# Shaping a nanobody against a mycobacterial DUF732 protein

The target, a DUF732 domain-containing protein from Mycobacterium: MSCVKWLATSVILLAAALQFATPASADQTDDDFLAALKKHGIVFANRDAAIATGHRVCTGLDADQTPANLVLSLVKDTDLSAHVAGYFFGAAVNSYCPQYRPDTP

The starting nanobody: QVQLQESGGGLVQAGGSLRLSCAASGRTSGLLAMGWFRQAPGKEREFVAAINLLTGKTYDADSVKGRFAISRDNAKNTVYLQMNSLKPEDTAVYYCAAGEIARRKFTEDEVDYWGQGTQVTVSS

A model of the two together, with the target as the first chain:
Amino acid sequence: MSCVKWLATSVILLAAALQFATPASADQTDDDFLAALKKHGIVFANRDAAIATGHRVCTGLDADQTPANLVLSLVKDTDLSAHVAGYFFGAAVNSYCPQYRPDTP
Amino acid sequence: QVQLQESGGGLVQAGGSLRLSCAASGRTSGLLAMGWFRQAPGKEREFVAAINLLTGKTYDADSVKGRFAISRDNAKNTVYLQMNSLKPEDTAVYYCAAGEIARRKFTEDEVDYWGQGTQVTVSS
């Protein structure tokens, strides 16, 4: 005589749909960079050109160029206004080379 | 290490239209300007049109203003030169040009990469 197993009401564990975060990637960092610029009303025609120009800021800092000279170079080399170039510089540092940010706020 | 490949040149009658294409390949992410120059027989190469890849602004030489339009396909690293109301004076070899600097006007000294050129011949 087998015992009745009333415990067979199995827990239907609904595997919660795992919200798979996309892997941390250059694309996610790039999105944050462009979003920071957009917050200040700065939108570019070419995403790849903006990202590459952002990396040039960090390359310049690695080569011991001063922030002032890099902002001036942005104005001269990209035809950005000084105002836009200043925000661009800050966003690029924050996204791509945060070691060059001023001390913590 | 950018390669530029022009296409779309040929023979066309005066008043006709032609569309030039230039495809950029290789390490294109650093490009800030693309454009077109032309050289007619016995003349110096002259600026035709350019686009600032960062801002999307376009620039035209006075000799082609209102007749030629430069545009870009962002997805394909390709620029186009739409050429309308063509004149025999537009007969030239048209060169695609690209640069890593995009100052107000795209000058020959700012060109880092050249295509091999495509012939445009406008018959009267």

The target site combines helical residues, including Ala49, Arg56 and Lys76 to Thr78, with loop residues Phe44 to Asn46, Asp79 and Leu80. Initially, the binder's CDR2 loop nestles Leu54 into a mostly hydrophobic patch, CDR3 runs alongside target Asp77, and backbone atoms in CDR1 and CDR3 hydrogen-bond to target Arg56.

All structures and binding outcomes here are computed predictions, not measurements. Numbering is sequential along each chain and follows no antibody scheme. Each round alters the working design, meaning the best binder so far, and is judged against it.

## Round 1: Leu32 to Gln

Is the interaction with the target likely to be reinforced by changing Leu32 to Gln? No, it is predicted to be severely undermined.

In CDR1, Leu32 lightly brushes target Ala49, Thr53, Arg56, Asp77 and Thr78. With glutamine, no reliable bound arrangement emerges. A polar amide may be poorly suited to a space that leucine fills without needing hydrogen bonds. The starting design stays.

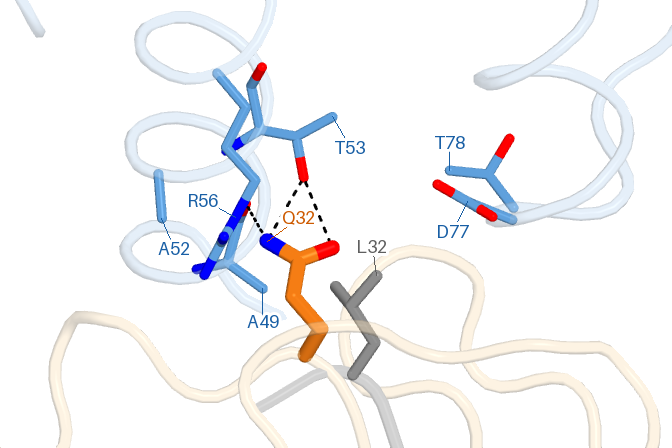
Leu32 to Gln near target Ala49, Arg56 and Asp77, with the old side chain gray, the new one orange and target residues blue. In every panel, a dashed line is a polar contact in that particular model; the description keeps to bonds found in a majority of the models.

## Round 2: Ile101 to Val

Should Ile101 to Val be considered a gain-of-binding variant? Yes, it is predicted to gain binding, and Val101 joins the working design.

This CDR3 position rests against target Asp77 both before and after. Valine keeps isoleucine's branched, hydrophobic character with one carbon fewer. It may fit more comfortably, although the contacts do not explain the gain.

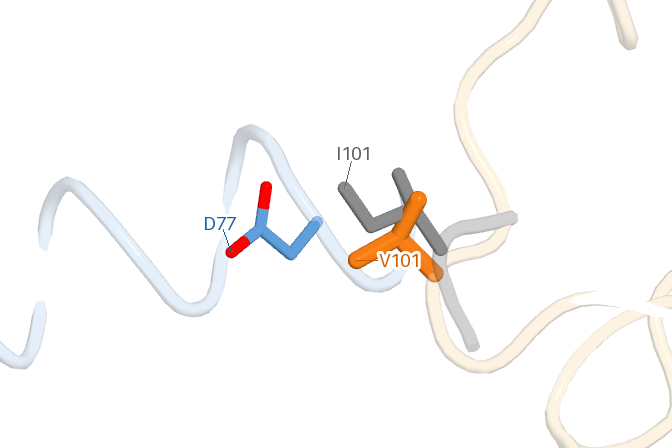
Ile101 to Val beside target Asp77.

## Round 3: Leu32 to Ile

What is the binding consequence of Leu32 to Ile? Predicted binding is greatly reduced, so leucine stays.

Isoleucine keeps most of leucine's glancing contacts but no longer reaches target Thr78, while binder Leu53 gains a backbone hydrogen bond with target Asn46. The two side chains are similar in size and hydrophobicity, so shape is the likelier problem: isoleucine branches closer to the backbone.

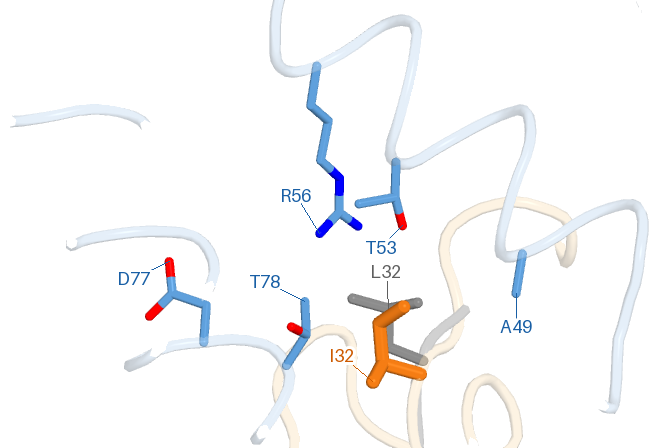
Leu32 to Ile among target Ala49, Thr53, Arg56, Asp77 and Thr78.

## Round 4: Leu32 to Pro and Lys57 to Asp

If you try Leu32 to Pro with Lys57 to Asp, what outcome do you anticipate? A steep decline in predicted binding, and neither is kept.

The variant cannot be placed confidently on the target. Proline may distort CDR1, while aspartate puts a negative charge where CDR2's Lys57 grazes the negative target Asp79. Either or both could be responsible.

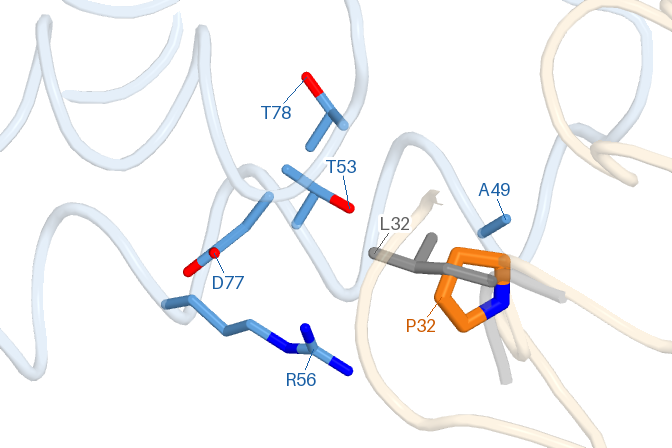
Leu32 to Pro, overlaid on the earlier design's pose, near target Ala49, Arg56 and Asp77.

## Round 5: Tyr59 to Ile

Is Tyr59 to Ile likely to reinforce the interaction? Yes, the modelled interaction is stronger, and Ile59 is carried forward.

Tyr59 in CDR2 hydrogen-bonds to target Asp79, whereas isoleucine makes no lasting target contact. In the new working design, however, Asp79 forms a salt bridge with binder Lys57 and a backbone hydrogen bond with binder Ala102. Removing the ring may help these partners settle into place.

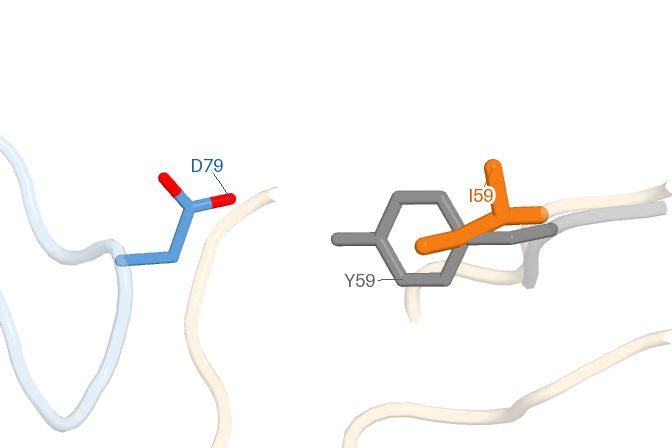
Tyr59 to Ile near target Asp79.

## Round 6: Leu32 to Ile and Leu53 to Tyr

Does Leu32 to Ile with Leu53 to Tyr count as a gain-of-binding variant? No, it is predicted to lose binding heavily and is set aside.

Binder position 32 now sits against target Ala49 with either side chain. In CDR2, Tyr53 replaces leucine's faint contacts with packing and a backbone hydrogen bond to target Asn46, and binder Arg72 bonds to the backbone of target Ala45. Meanwhile, target Asp79 loses its links to binder Lys57 and Ala102, which may outweigh those gains.

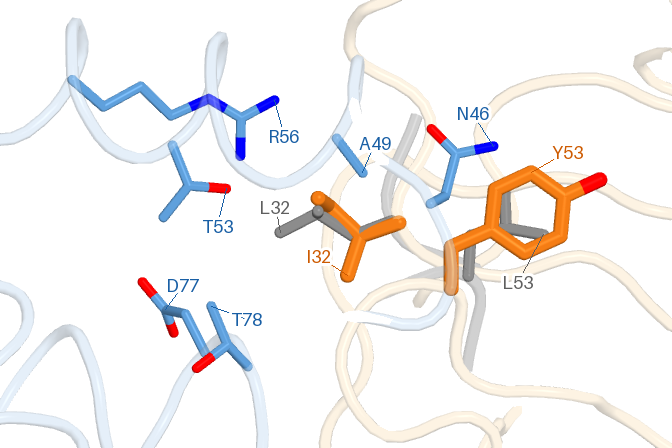
Leu32 to Ile and Leu53 to Tyr near target Asn46, Ala49 and Asp77.

## Round 7: Leu32 to Ile

What does Leu32 to Ile alone do to the current working design? It reduces predicted binding, so Leu32 remains.

Packing against target Ala49 fades to a light touch, and the salt bridge from binder Lys57 to target Asp79 disappears. A new backbone bond between binder Leu53 and target Asn46 apparently cannot compensate. The loss is milder than in round 6, suggesting that Tyr53 adds harm there.

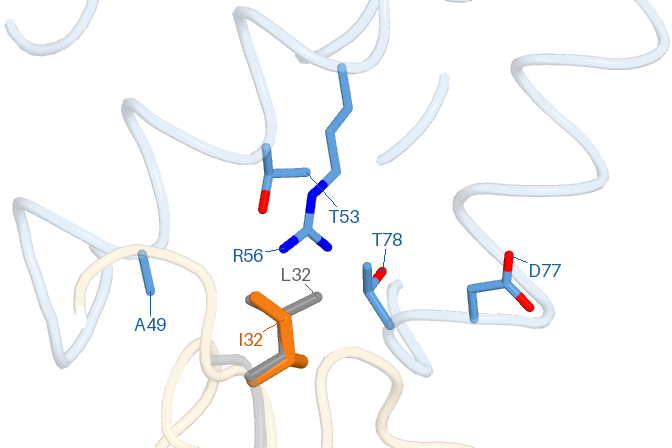
Leu32 to Ile with target Ala49, Thr53, Arg56, Asp77 and Thr78.

## Round 8: Gly30 to Phe

What would you anticipate from Gly30 to Phe? A decline in computed binding, leaving glycine in place.

In the working design, this CDR1 glycine only skims target Ala52 and Arg56. Phenylalanine lays its ring against Ala52, so the contacts alone do not explain the decline. Accommodating the ring may cost more than such a small hydrophobic surface repays.

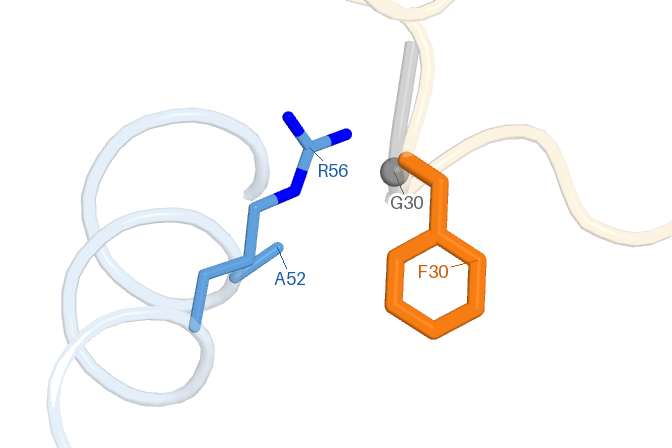
Gly30 to Phe beside target Ala52 and Arg56.

## Round 9: Leu53 to Lys and Arg103 to Lys

Are Leu53 to Lys and Arg103 to Lys together likely to reinforce the interaction? No, they are expected to undermine it badly, and both are dropped.

Arg103 in CDR3 lies against target Lys76, despite their like charges, and forms a salt bridge with target Asp77. Binder Leu53 brushes target Ala45, Asn46 and Ala49. The variant has no dependable pose. Lysine may lack arginine's reach at 103, or its charge may be unwelcome at 53.

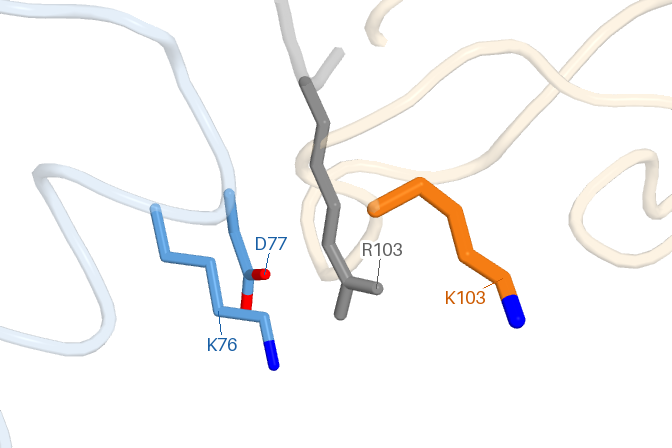
Arg103 to Lys, overlaid on the earlier design's pose, beside target Lys76 and Asp77.

## Round 10: Arg104 to Leu

Should Arg104 to Leu be considered a gain-of-binding variant? No, it shows a large predicted loss, and arginine stays.

Arg104 in CDR3 makes only marginal contact with target Asp79, yet the leucine variant finds no convincing placement. The positive charge may help attract this acidic stretch of the target, or arginine may support the loop's shape.

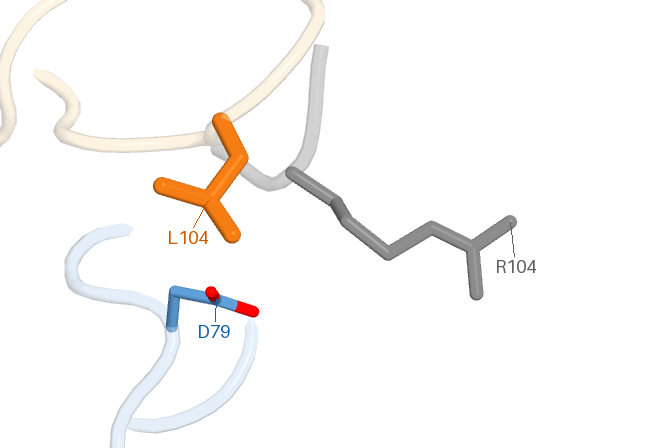
Arg104 to Leu near target Asp79.

## Round 11: Leu32 to Phe and Leu54 to Ile

How does binding respond to Leu32 to Phe with Leu54 to Ile? It is predicted to fall sharply, and neither is retained.

Binder Leu54 fits against target Phe44, Ala49, Ala50, Thr78 and Leu80, with a backbone bond to target Ala45. Binder Leu32 also leans on Ala49. After the substitutions, the pose is uncertain. Extra bulk at 32 or altered branching at 54 could spoil the fit, but their effects cannot be separated.

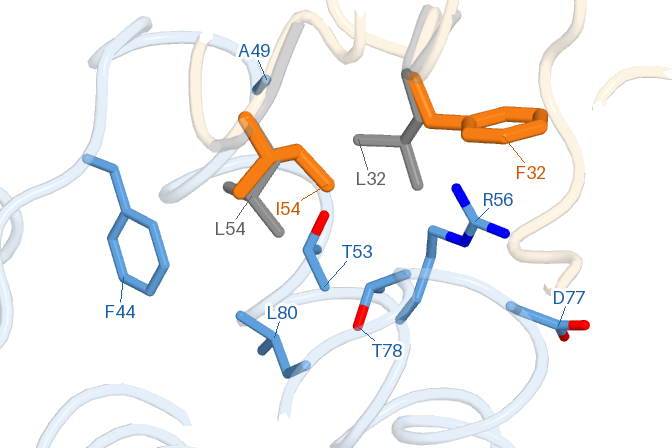
Leu54 to Ile and Leu32 to Phe, overlaid on the earlier design's pose, near target Phe44, Ala49, Thr78 and Leu80.

## Round 12: Lys57 to Tyr and Ala102 to Tyr

If you try Lys57 to Tyr with Ala102 to Tyr, what do you expect? A decline in modelled binding, so the working design stands.

Tyr57 gives up lysine's salt bridge to target Asp79 and finds no steady replacement. In CDR3, Tyr102 keeps the backbone bond to target Asp77 but trades the one to Asp79 for packing. Aromatic bulk seems a poor exchange for polar links to this acidic residue.

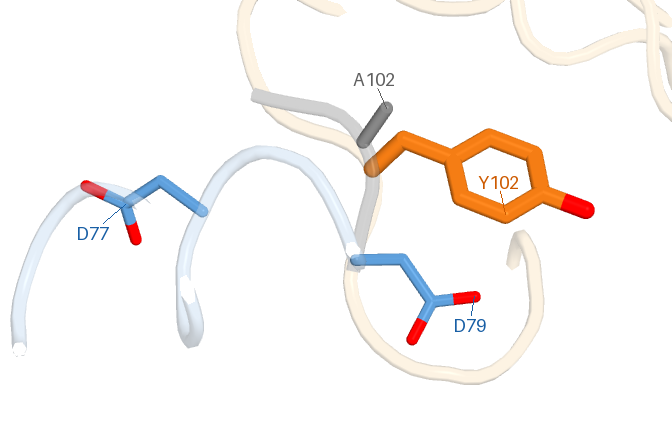
Ala102 to Tyr beside target Asp77 and Asp79.

## Round 13: Leu31 to Asn

Is the interaction likely to be reinforced by Leu31 to Asn? No, it is predicted to be much weaker, and Leu31 is kept.

Either residue at this CDR1 position merely grazes target Ala49, leaving the loss unexplained by contacts. Leucine may help organize the binder's own loops.

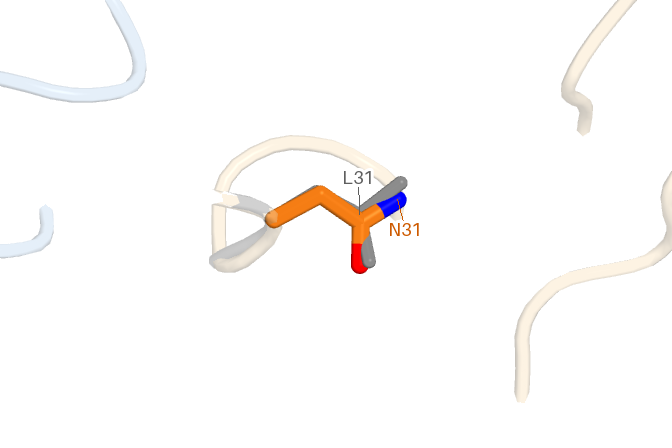
Leu31 to Asn, with no target residue close enough to draw.

## Round 14: Met34 to Glu and Glu110 to Val

Do Met34 to Glu and Glu110 to Val make a gain-of-binding variant? Yes, the predicted gain is large, and both enter the working design.

Neither position 34 in CDR1 nor 110 in CDR3 steadily contacts the target, before or after. Elsewhere, binder Leu53 gains a backbone bond with target Asn46, and framework Asn74 hydrogen-bonds to Asn46 and the backbone of target Ala45. Binder Arg72 stops packing against Asn46. The benefit appears indirect, perhaps through loop positioning, and neither substitution can be credited alone.

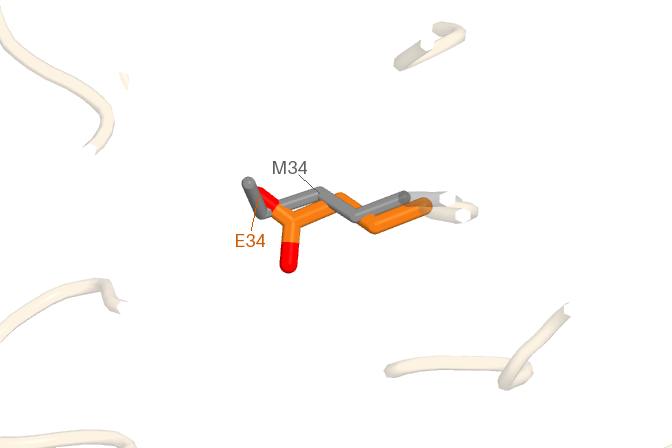
Met34 to Glu, with no target residue near enough to show.

## Round 15: Gly30 to Leu

What is the binding consequence of Gly30 to Leu? Predicted binding is essentially unaltered, and the working design keeps glycine.

Both residues hydrogen-bond to target Arg56 through the binder's backbone, which may explain the tolerance. Given the decline with phenylalanine in an earlier design, that tolerance probably has limits.

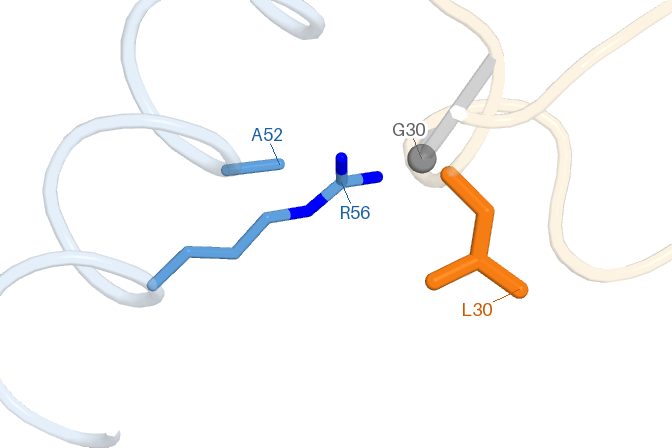
Gly30 to Leu beside target Ala52 and Arg56.

## Round 16: Val101 to Pro

What outcome would you anticipate for Val101 to Pro? A large decline in predicted binding, so valine stays.

Proline still rests against target Asp77, but its neighbors lose backbone hydrogen bonds: binder Glu100 with target Arg56, and binder Ala102 with target Thr78 and Asp79. Its rigid ring probably pulls CDR3 out of alignment, at a cost that a new salt bridge between binder Arg104 and target Asp79 does not offset.

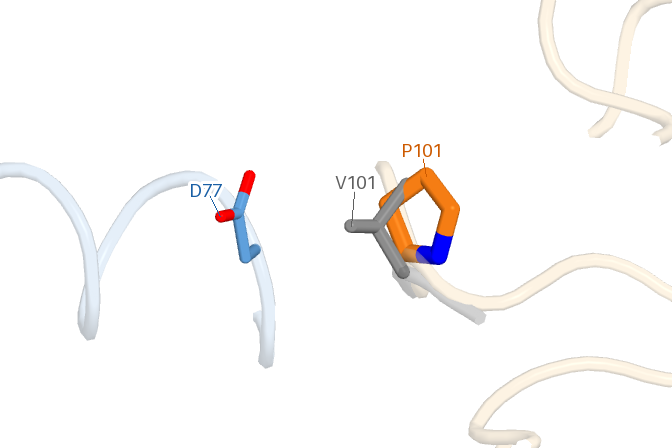
Val101 to Pro beside target Asp77.

## What this target wants

The best design carries Met34 to Glu, Tyr59 to Ile, Ile101 to Val and Glu110 to Val. It is predicted to bind far better than the start, with a confidently modelled interface.

Its sequence: QVQLQESGGGLVQAGGSLRLSCAASGRTSGLLAEGWFRQAPGKEREFVAAINLLTGKTIDADSVKGRFAISRDNAKNTVYLQMNSLKPEDTAVYYCAAGEVARRKFTEDVVDYWGQGTQVTVSS

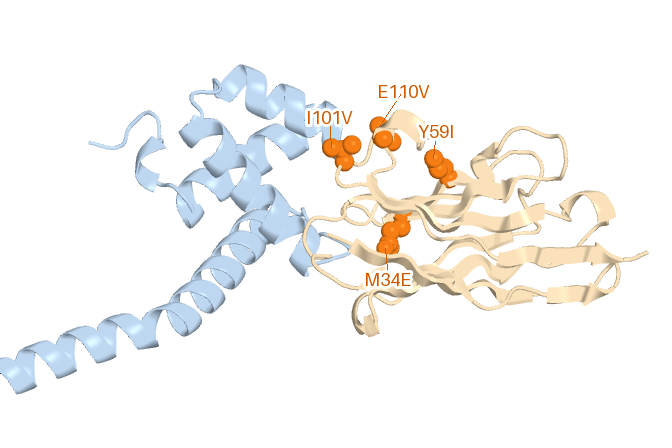
The final complex, with the target pale blue, the binder pale orange and side chains that differ from the start as orange spheres.

The predictions favor a hydrophobic anchor flanked by backbone hydrogen bonds. Binder Leu54 fills the patch around target Phe44 and Leu80, while binder Leu32 rests on target Ala49 and appears to need leucine's particular shape. Binder Leu53 and the polar Asn74 hold the target's Ala45 and Asn46 loop, and the backbones of binder Gly30 and Glu100 engage target Arg56.

Along target Asp77 to Asp79, the favored binder offers a compact valine at 101, a small alanine at 102 whose backbone pairs with the target's, a hydrogen bond from Asn52, and arginines at 103 and 104. Away from direct contact, the predictions prefer Ile59 and the pair Glu34 and Val110.

They argue against glutamine or isoleucine at binder position 32, asparagine at 31, phenylalanine at 30, proline at 101 and leucine at 104. Above all, they favor preserving CDR3's backbone pairing with the target, and treating even lightly contacting residues as possible supports for the interface.